Tuning a minibinder against a Pseudomonas PAC domain-containing protein

The surface this binder covers is mostly beta strand, with aromatic and aliphatic side chains along one stretch and charged ones around the rim. It belongs to a PAC domain-containing protein from Pseudomonas. The 67-residue minibinder lays a strand between the target's strands and rests helices on the surface nearby. Nothing here has been tested at the bench: structures and binding effects alike are computed.

The target sequence, possibly a single domain of the protein: MEVVAGDPVNPNNRFWWSQQLRSLLGFNDERDFPNVLASWADRLHPQDKQATLDAFAKHLNDRSGNTPYRIKNRLAMKNGTYRWFYAQGETLRDARGTPLRVAGSLRDIHDELERDLEHDVIITRFEHHGCTRKTRKEA

The starting binder: PSALVRAFARVLQRYLDYDFRILGFFIANFDPDISEEERREEIREAQELFDRVRRGDRAIIREVAAQ

The two are predicted to dock like this:
């Protein structure tokens, strides 16, 4: 049986979103975030969407299992603001490598990235105030 | 535990030291032969595993992932 994994937006693929995932994105339940691929795919930032779907398809289509699905992308919250997420998954395959199921996770990494940016600004201020600024800019 | 739940345990094993409030999960099914009852049971098992880890039962993850 051939899998439609080369078309990750295929409506015949059955998706289930945990309540934790819905809440993480600011949604309430299956009424505003139904159990279909489009619920998540339509929230992808336009600049990230093609690369994300291509990565998911490449992961599924590599029957050897040697192409992990691990990607950072932006998703629009229910209120319309974008946040950074880290996605990864494990794929259960048959003996021929055909994908049967994916169990995946989505982690909100936006605050981590904001803290790293603030740390870089603080270091730059200390070095600008008391040390050479140019050394940091070269690194 | 089912093969799906063991795969999910391997996903969760990467996050044992993380705050599960910043995590969500999903299950995608590509197997046309799975019954609706079996699919729902796998989802229920996955949700229970997540809830146990969230409540602090972290040892179960290592046990499930090792099987």
């Amino acid at each position: 049986m051939e899998v439609v994994a080369g078309d990750p937006v295929n409506p015949n693929n059955r998706f289930w979103w945990s309540q934790q995932l819905r809440s993480l994105l600011g949604f309430n339940d299956e009424r505003d975030f139904p159990n279909v691929l489009a619920s998540w795919a339509d929230r992808l930032h336009p600049q990230d969407k093609q690369a994300t779907l291509d990565a998911f398809a490449k992961h599924l289509n590599d029957r050897s299992g040697n192409t992990p699905y691990r990607i950072k992308n932006r998703l629009a919250m229910k209120n319309g603001t974008y946040r950074w997420f880290y996605a990864q998954g494990e794929t259960l395959r048959d003996a021929r490598g055909t994908p049967l199921r994916v169990a995946g996770s989505l982690r909100d990494i936006h605050d981590e990235l904001e803290r790293d940016l603030e740390h870089d600004v603080i270091i730059t201020r200390f070095e600008h105030h008391g040390c050479t600024r140019k050394t940091r800019k070269e690194a | 535990p089912s093969a799906l739940v063991r795969a999910f345990a391997r996903v969760l094993q990467r996050y044992l030291d993380y705050d599960f409030r910043i995590l969500g999960f999903f299950i995608a099914n590509f197997d046309p032969d799975i019954s609706e009852e079996e699919r729902r049971e796998e989802i229920r098992e996955a949700q229970e595993l997540f809830d146990r880890v969230r409540r602090g039962d972290r040892a179960i993850i290592r046990e499930v992932a090792a099987q």

Each step mutates the reference, meaning the best design so far, and is compared with it.

Against the starting reference, F25L with R54H is predicted to leave binding about unchanged. Leucine gives up the ring's contacts with target W16 and S18 and touches S105 instead, while the backbone hydrogen bonds to S18 persist. Binder position 54 only grazes target Q20 either way.

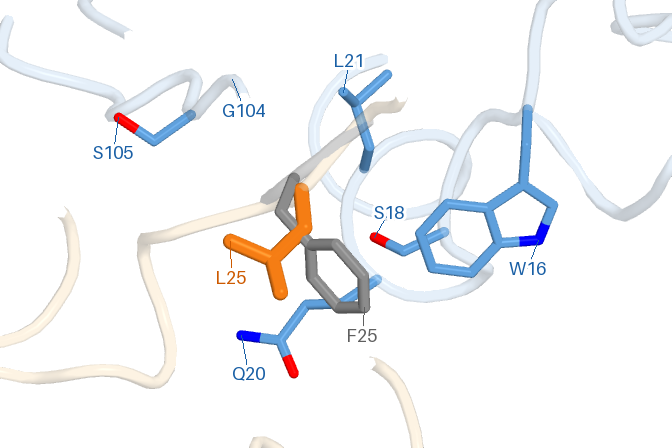
F25L near target W16, S18 and S105, with the old side chain gray, the new one orange and target residues blue. The close-ups each come from a single predicted structure, whose polar contacts are dashed; the text follows the consensus of the predictions, so the two can differ.

Per the model, binding after F30W and R54E moves downward. Binder F30 nestles among target V3, N13, L60, L100 and V102. Tryptophan reaches F56 and hydrogen-bonds to N13, but no longer rests on L100. The larger ring may fit this site poorly, though this step cannot separate the two mutations.

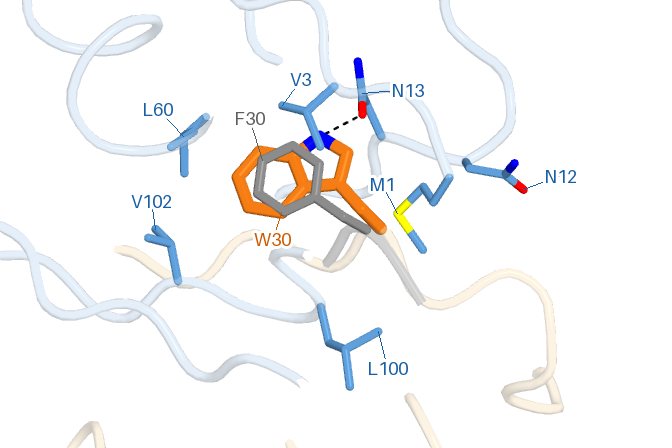
F30W among target V3, N13, L60, L100 and V102.

With R10M and I43T, the modelled association seems to hold. Methionine forfeits a salt bridge to target E90, while threonine still touches target W16. The bridge looks dispensable, perhaps because binder R14 also pairs with E90.

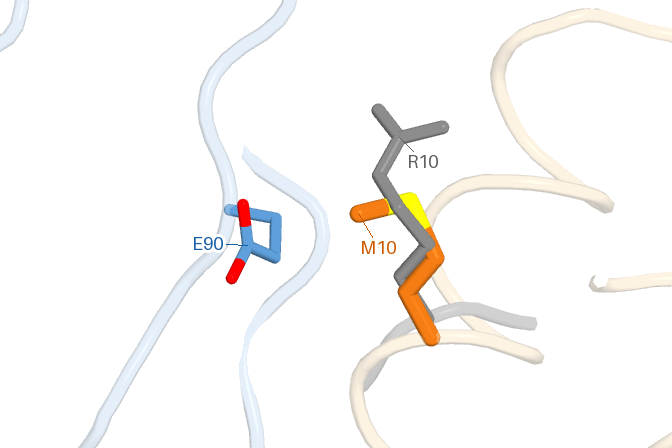
R10M beside target E90.

One would expect the Q47L variant to bind about as tightly as the reference. Glutamine skims target W16, S18 and Q20, whereas leucine settles against W16. Binder F25 loses its own contact with that ring, so the gain may be only a trade.

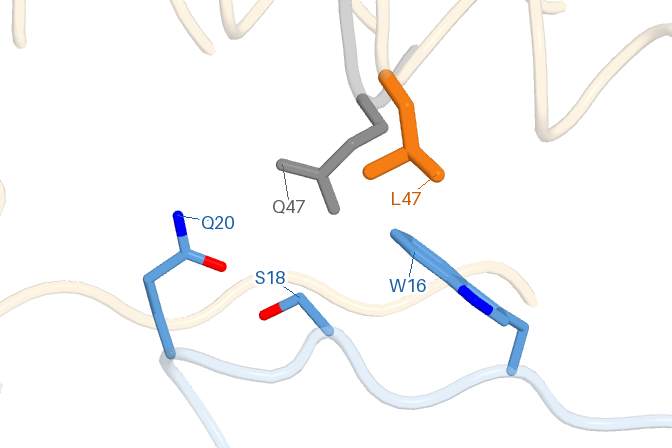
Q47L near target W16, S18 and Q20.

The prediction for R14Q with N29R places the pair below the reference. Glutamine keeps the hydrogen bond to target Q88 but loses the salt bridge to E90. The new arginine at 29 lies against the target's own R14, as the asparagine does in the reference. Either the lost pairing or the crowding of positive charges could be responsible.

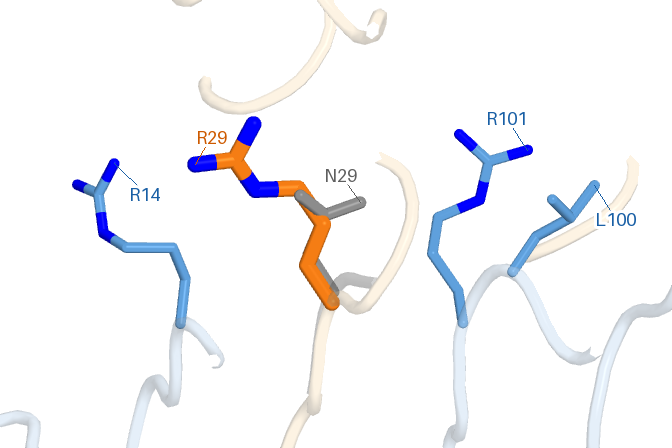
N29R near target R14, L100 and R101.

Carrying R14K, the binder is predicted to attach about as firmly. Lysine preserves both the hydrogen bond to target Q88 and the salt bridge to E90, suggesting that either positive side chain serves here.

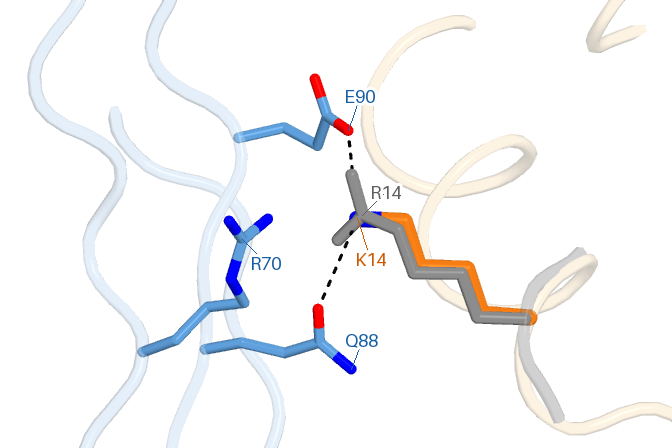
R14K with target R70, Q88 and E90.

Against the reference, R54E alone is predicted to make little difference. Both side chains merely brush target Q20, so the charge reversal has little to act on. This points to F30W as the likely cause of the earlier drop with that pair.

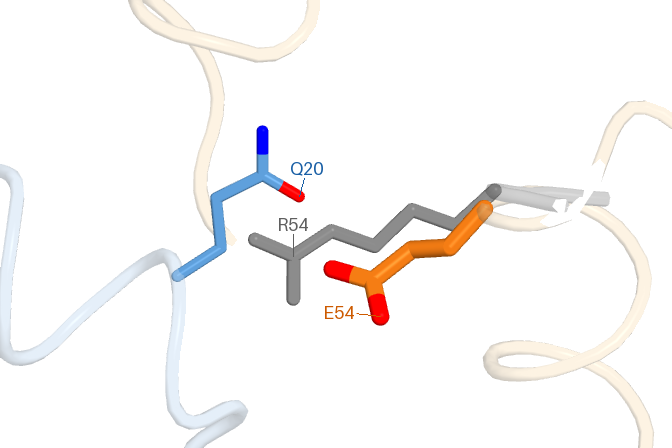
R54E beside target Q20, with the old binder laid onto the new pose.

Computed binding after F26M and N29I moves neither up nor down. Methionine retains the ring's contacts with target F15, W17 and G104, but not L21 or V102. At binder position 29, side-chain contact shifts from target R14 to R101. Both positions keep their backbone hydrogen bonds, which may explain the tolerance.

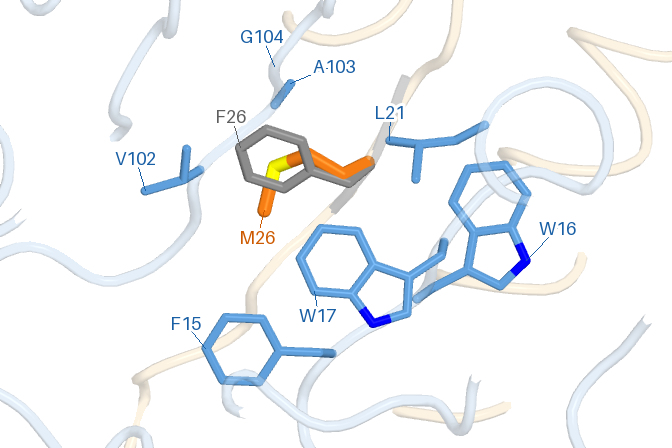
F26M among target F15, W17, L21, V102 and G104.

With Y15H and I22K, the predicted association improves. Histidine keeps tyrosine's hydrogen bonds to target Q88 and S105 and adds one to R107. Lysine trades isoleucine's contact with R107 for a salt bridge to target D111. Either new polar pairing could help on this charged patch, and both mutations pass into the new reference.

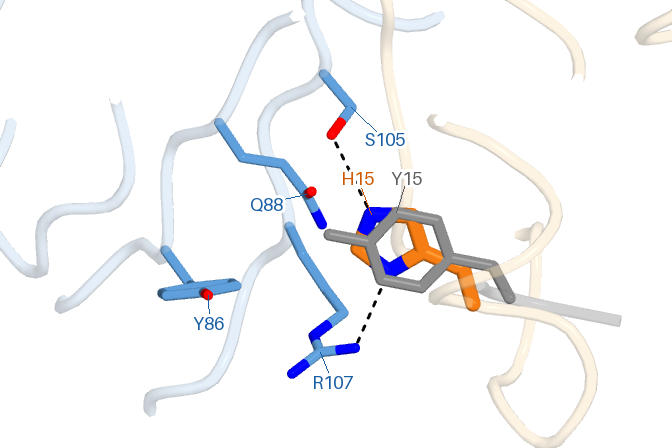
Y15H with target Y86, Q88, S105 and R107.

One would expect the variant with K22V and I27V to bind about as tightly as this new reference. V22 loses the bridge to target D111 and leans on R107, while V27 keeps the backbone bond to target W16. The bridge seems optional, hinting that histidine matters more in the preceding gain.

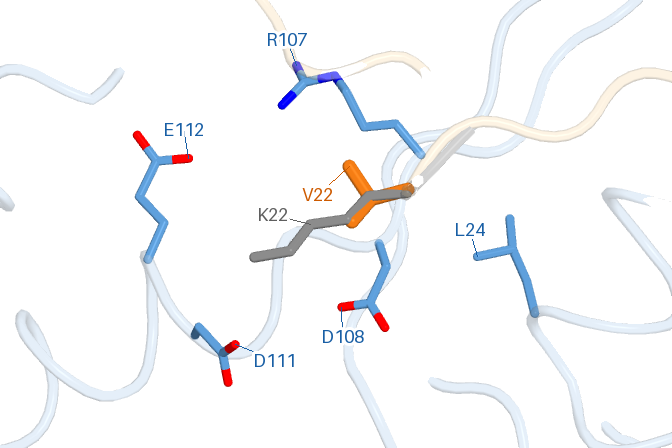
K22V near target R107, D108 and D111.

The calculation puts R21M with F25H far below the reference. In the reference, binder R21 hardly reaches target L24, while F25 lies against W16 and S18. The variant has no reliable placement, so there are no new contacts to read. Since leucine is tolerated at 25, a polar ring there is a plausible culprit, but R21M cannot be cleared.

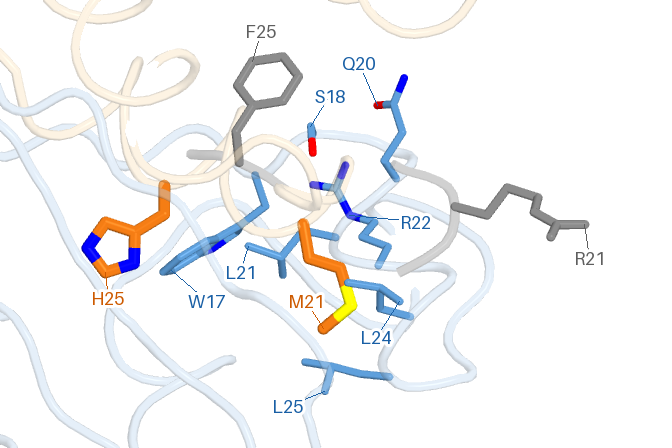
F25H and R21M laid onto the earlier design's pose, near target W17, S18, L21 and L24.

Carrying K22F and N29V, the binder is expected to attach with much the same firmness. Phenylalanine drops the bridge to target D111 and rests on D108, and valine touches target R14. Backbone bonds survive at both positions, which seem fairly permissive about side chains.

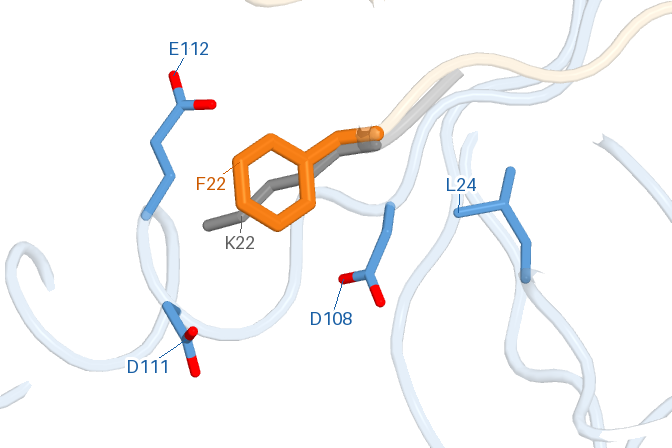
K22F near target L24, D108, D111 and E112.

Against the reference, H15Y with G24A is predicted to make a far poorer binder. The model cannot settle on a bound arrangement. Tyrosine at 15 is already accommodated in the starting design, so suspicion falls on G24A, although it is not tested alone. The glycine's backbone bonds to target L106, and there may be no room for even a methyl group.

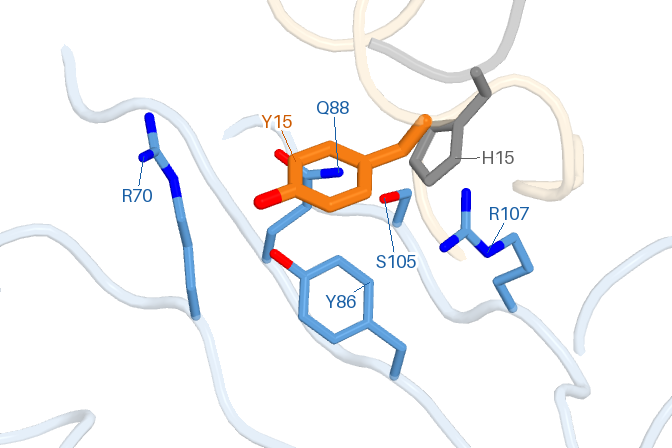
H15Y laid onto the earlier design's pose, near target Q88, S105 and R107.

Per the model, binding after Y18R and A28W stays about level. Arginine replaces hydrogen bonds to target D108 and E112 with a salt bridge to E112, but sits near the positive R107. Tryptophan extends beyond alanine's contact with target F15 to W17, L37, W40 and F56, while binder F26 loses touch with F15 and V102. Gains and losses may cancel.

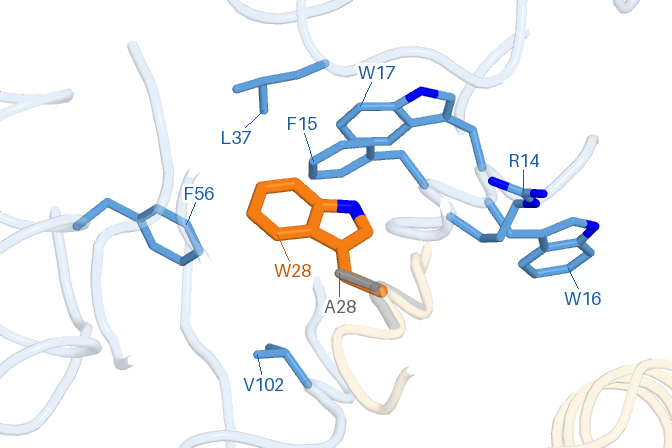
A28W among target F15, W17, L37 and F56.

With A28L and E36D, the computed association seems to hold. Leucine adds contacts with target F56 and V102, and aspartate maintains the salt bridge to target R14. Binder F26 and F30 both lose contact with V102, suggesting that bulk at 28 competes with its neighbours.

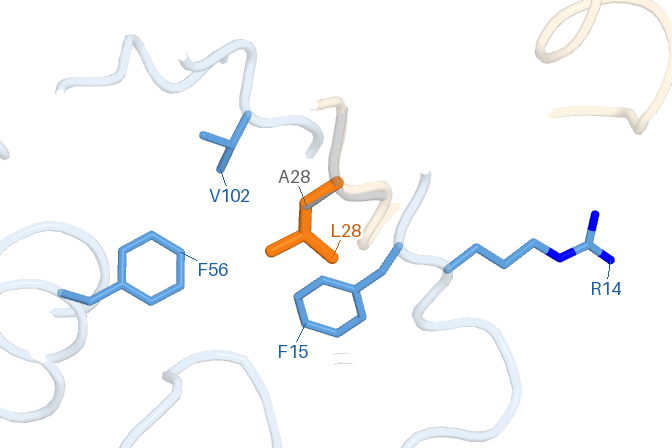
A28L among target R14, F15, F56 and V102.

One would expect the H15E variant to bind more tightly than the reference. Glutamate keeps the hydrogen bond to target Q88, gives up the one to S105, and turns the link with R107 into a salt bridge. As a lone mutation it earns the credit, probably through charge pairing, and it is carried forward.

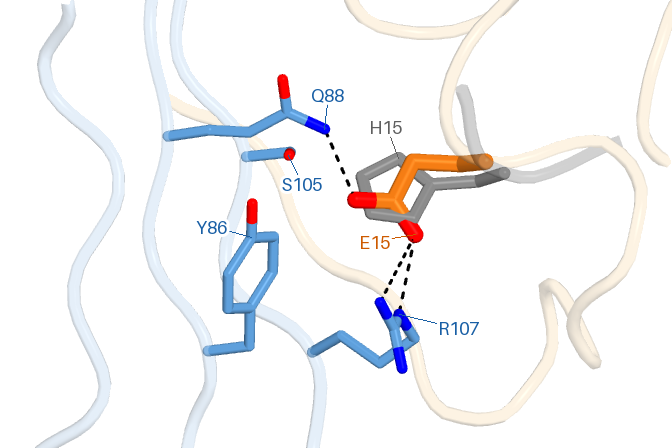
H15E with target Y86, Q88, S105 and R107.

The best design overall differs from the start by Y15E and I22K. It is predicted to bind better than the starting binder, and its interface is modelled with confidence.

Its sequence: PSALVRAFARVLQRELDYDFRKLGFFIANFDPDISEEERREEIREAQELFDRVRRGDRAIIREVAAQ

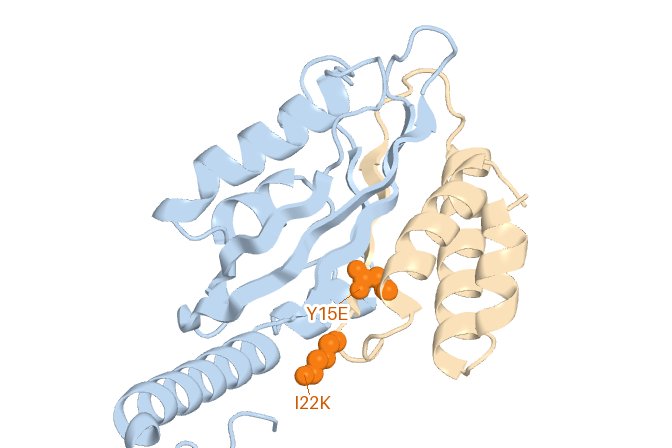
The whole final complex, with the target pale blue, the binder pale orange and the changed side chains, E15 and K22, as orange spheres.

The predictions favor a binder whose residues 22 to 31 pair backbone to backbone with the target, meeting R14, W16 and S18 on one side and the stretch from L100 to D108 on the other. Along that binder segment, they support glycine at 24, hydrophobic side chains at 25 and 26, and phenylalanine at 30. On the first helix, the clearest preference is for glutamate at 15, facing target R107, and a positive side chain at 14, facing target E90, looks worth keeping.

Binder positions 22 and 54 accept varied chemistry, and extra hydrophobic bulk at 28 or 47 brings no predicted gain. The mutations to avoid are G24A and F25H above all, then F30W, R14Q and N29R, with the caveat that each is seen only alongside a second mutation.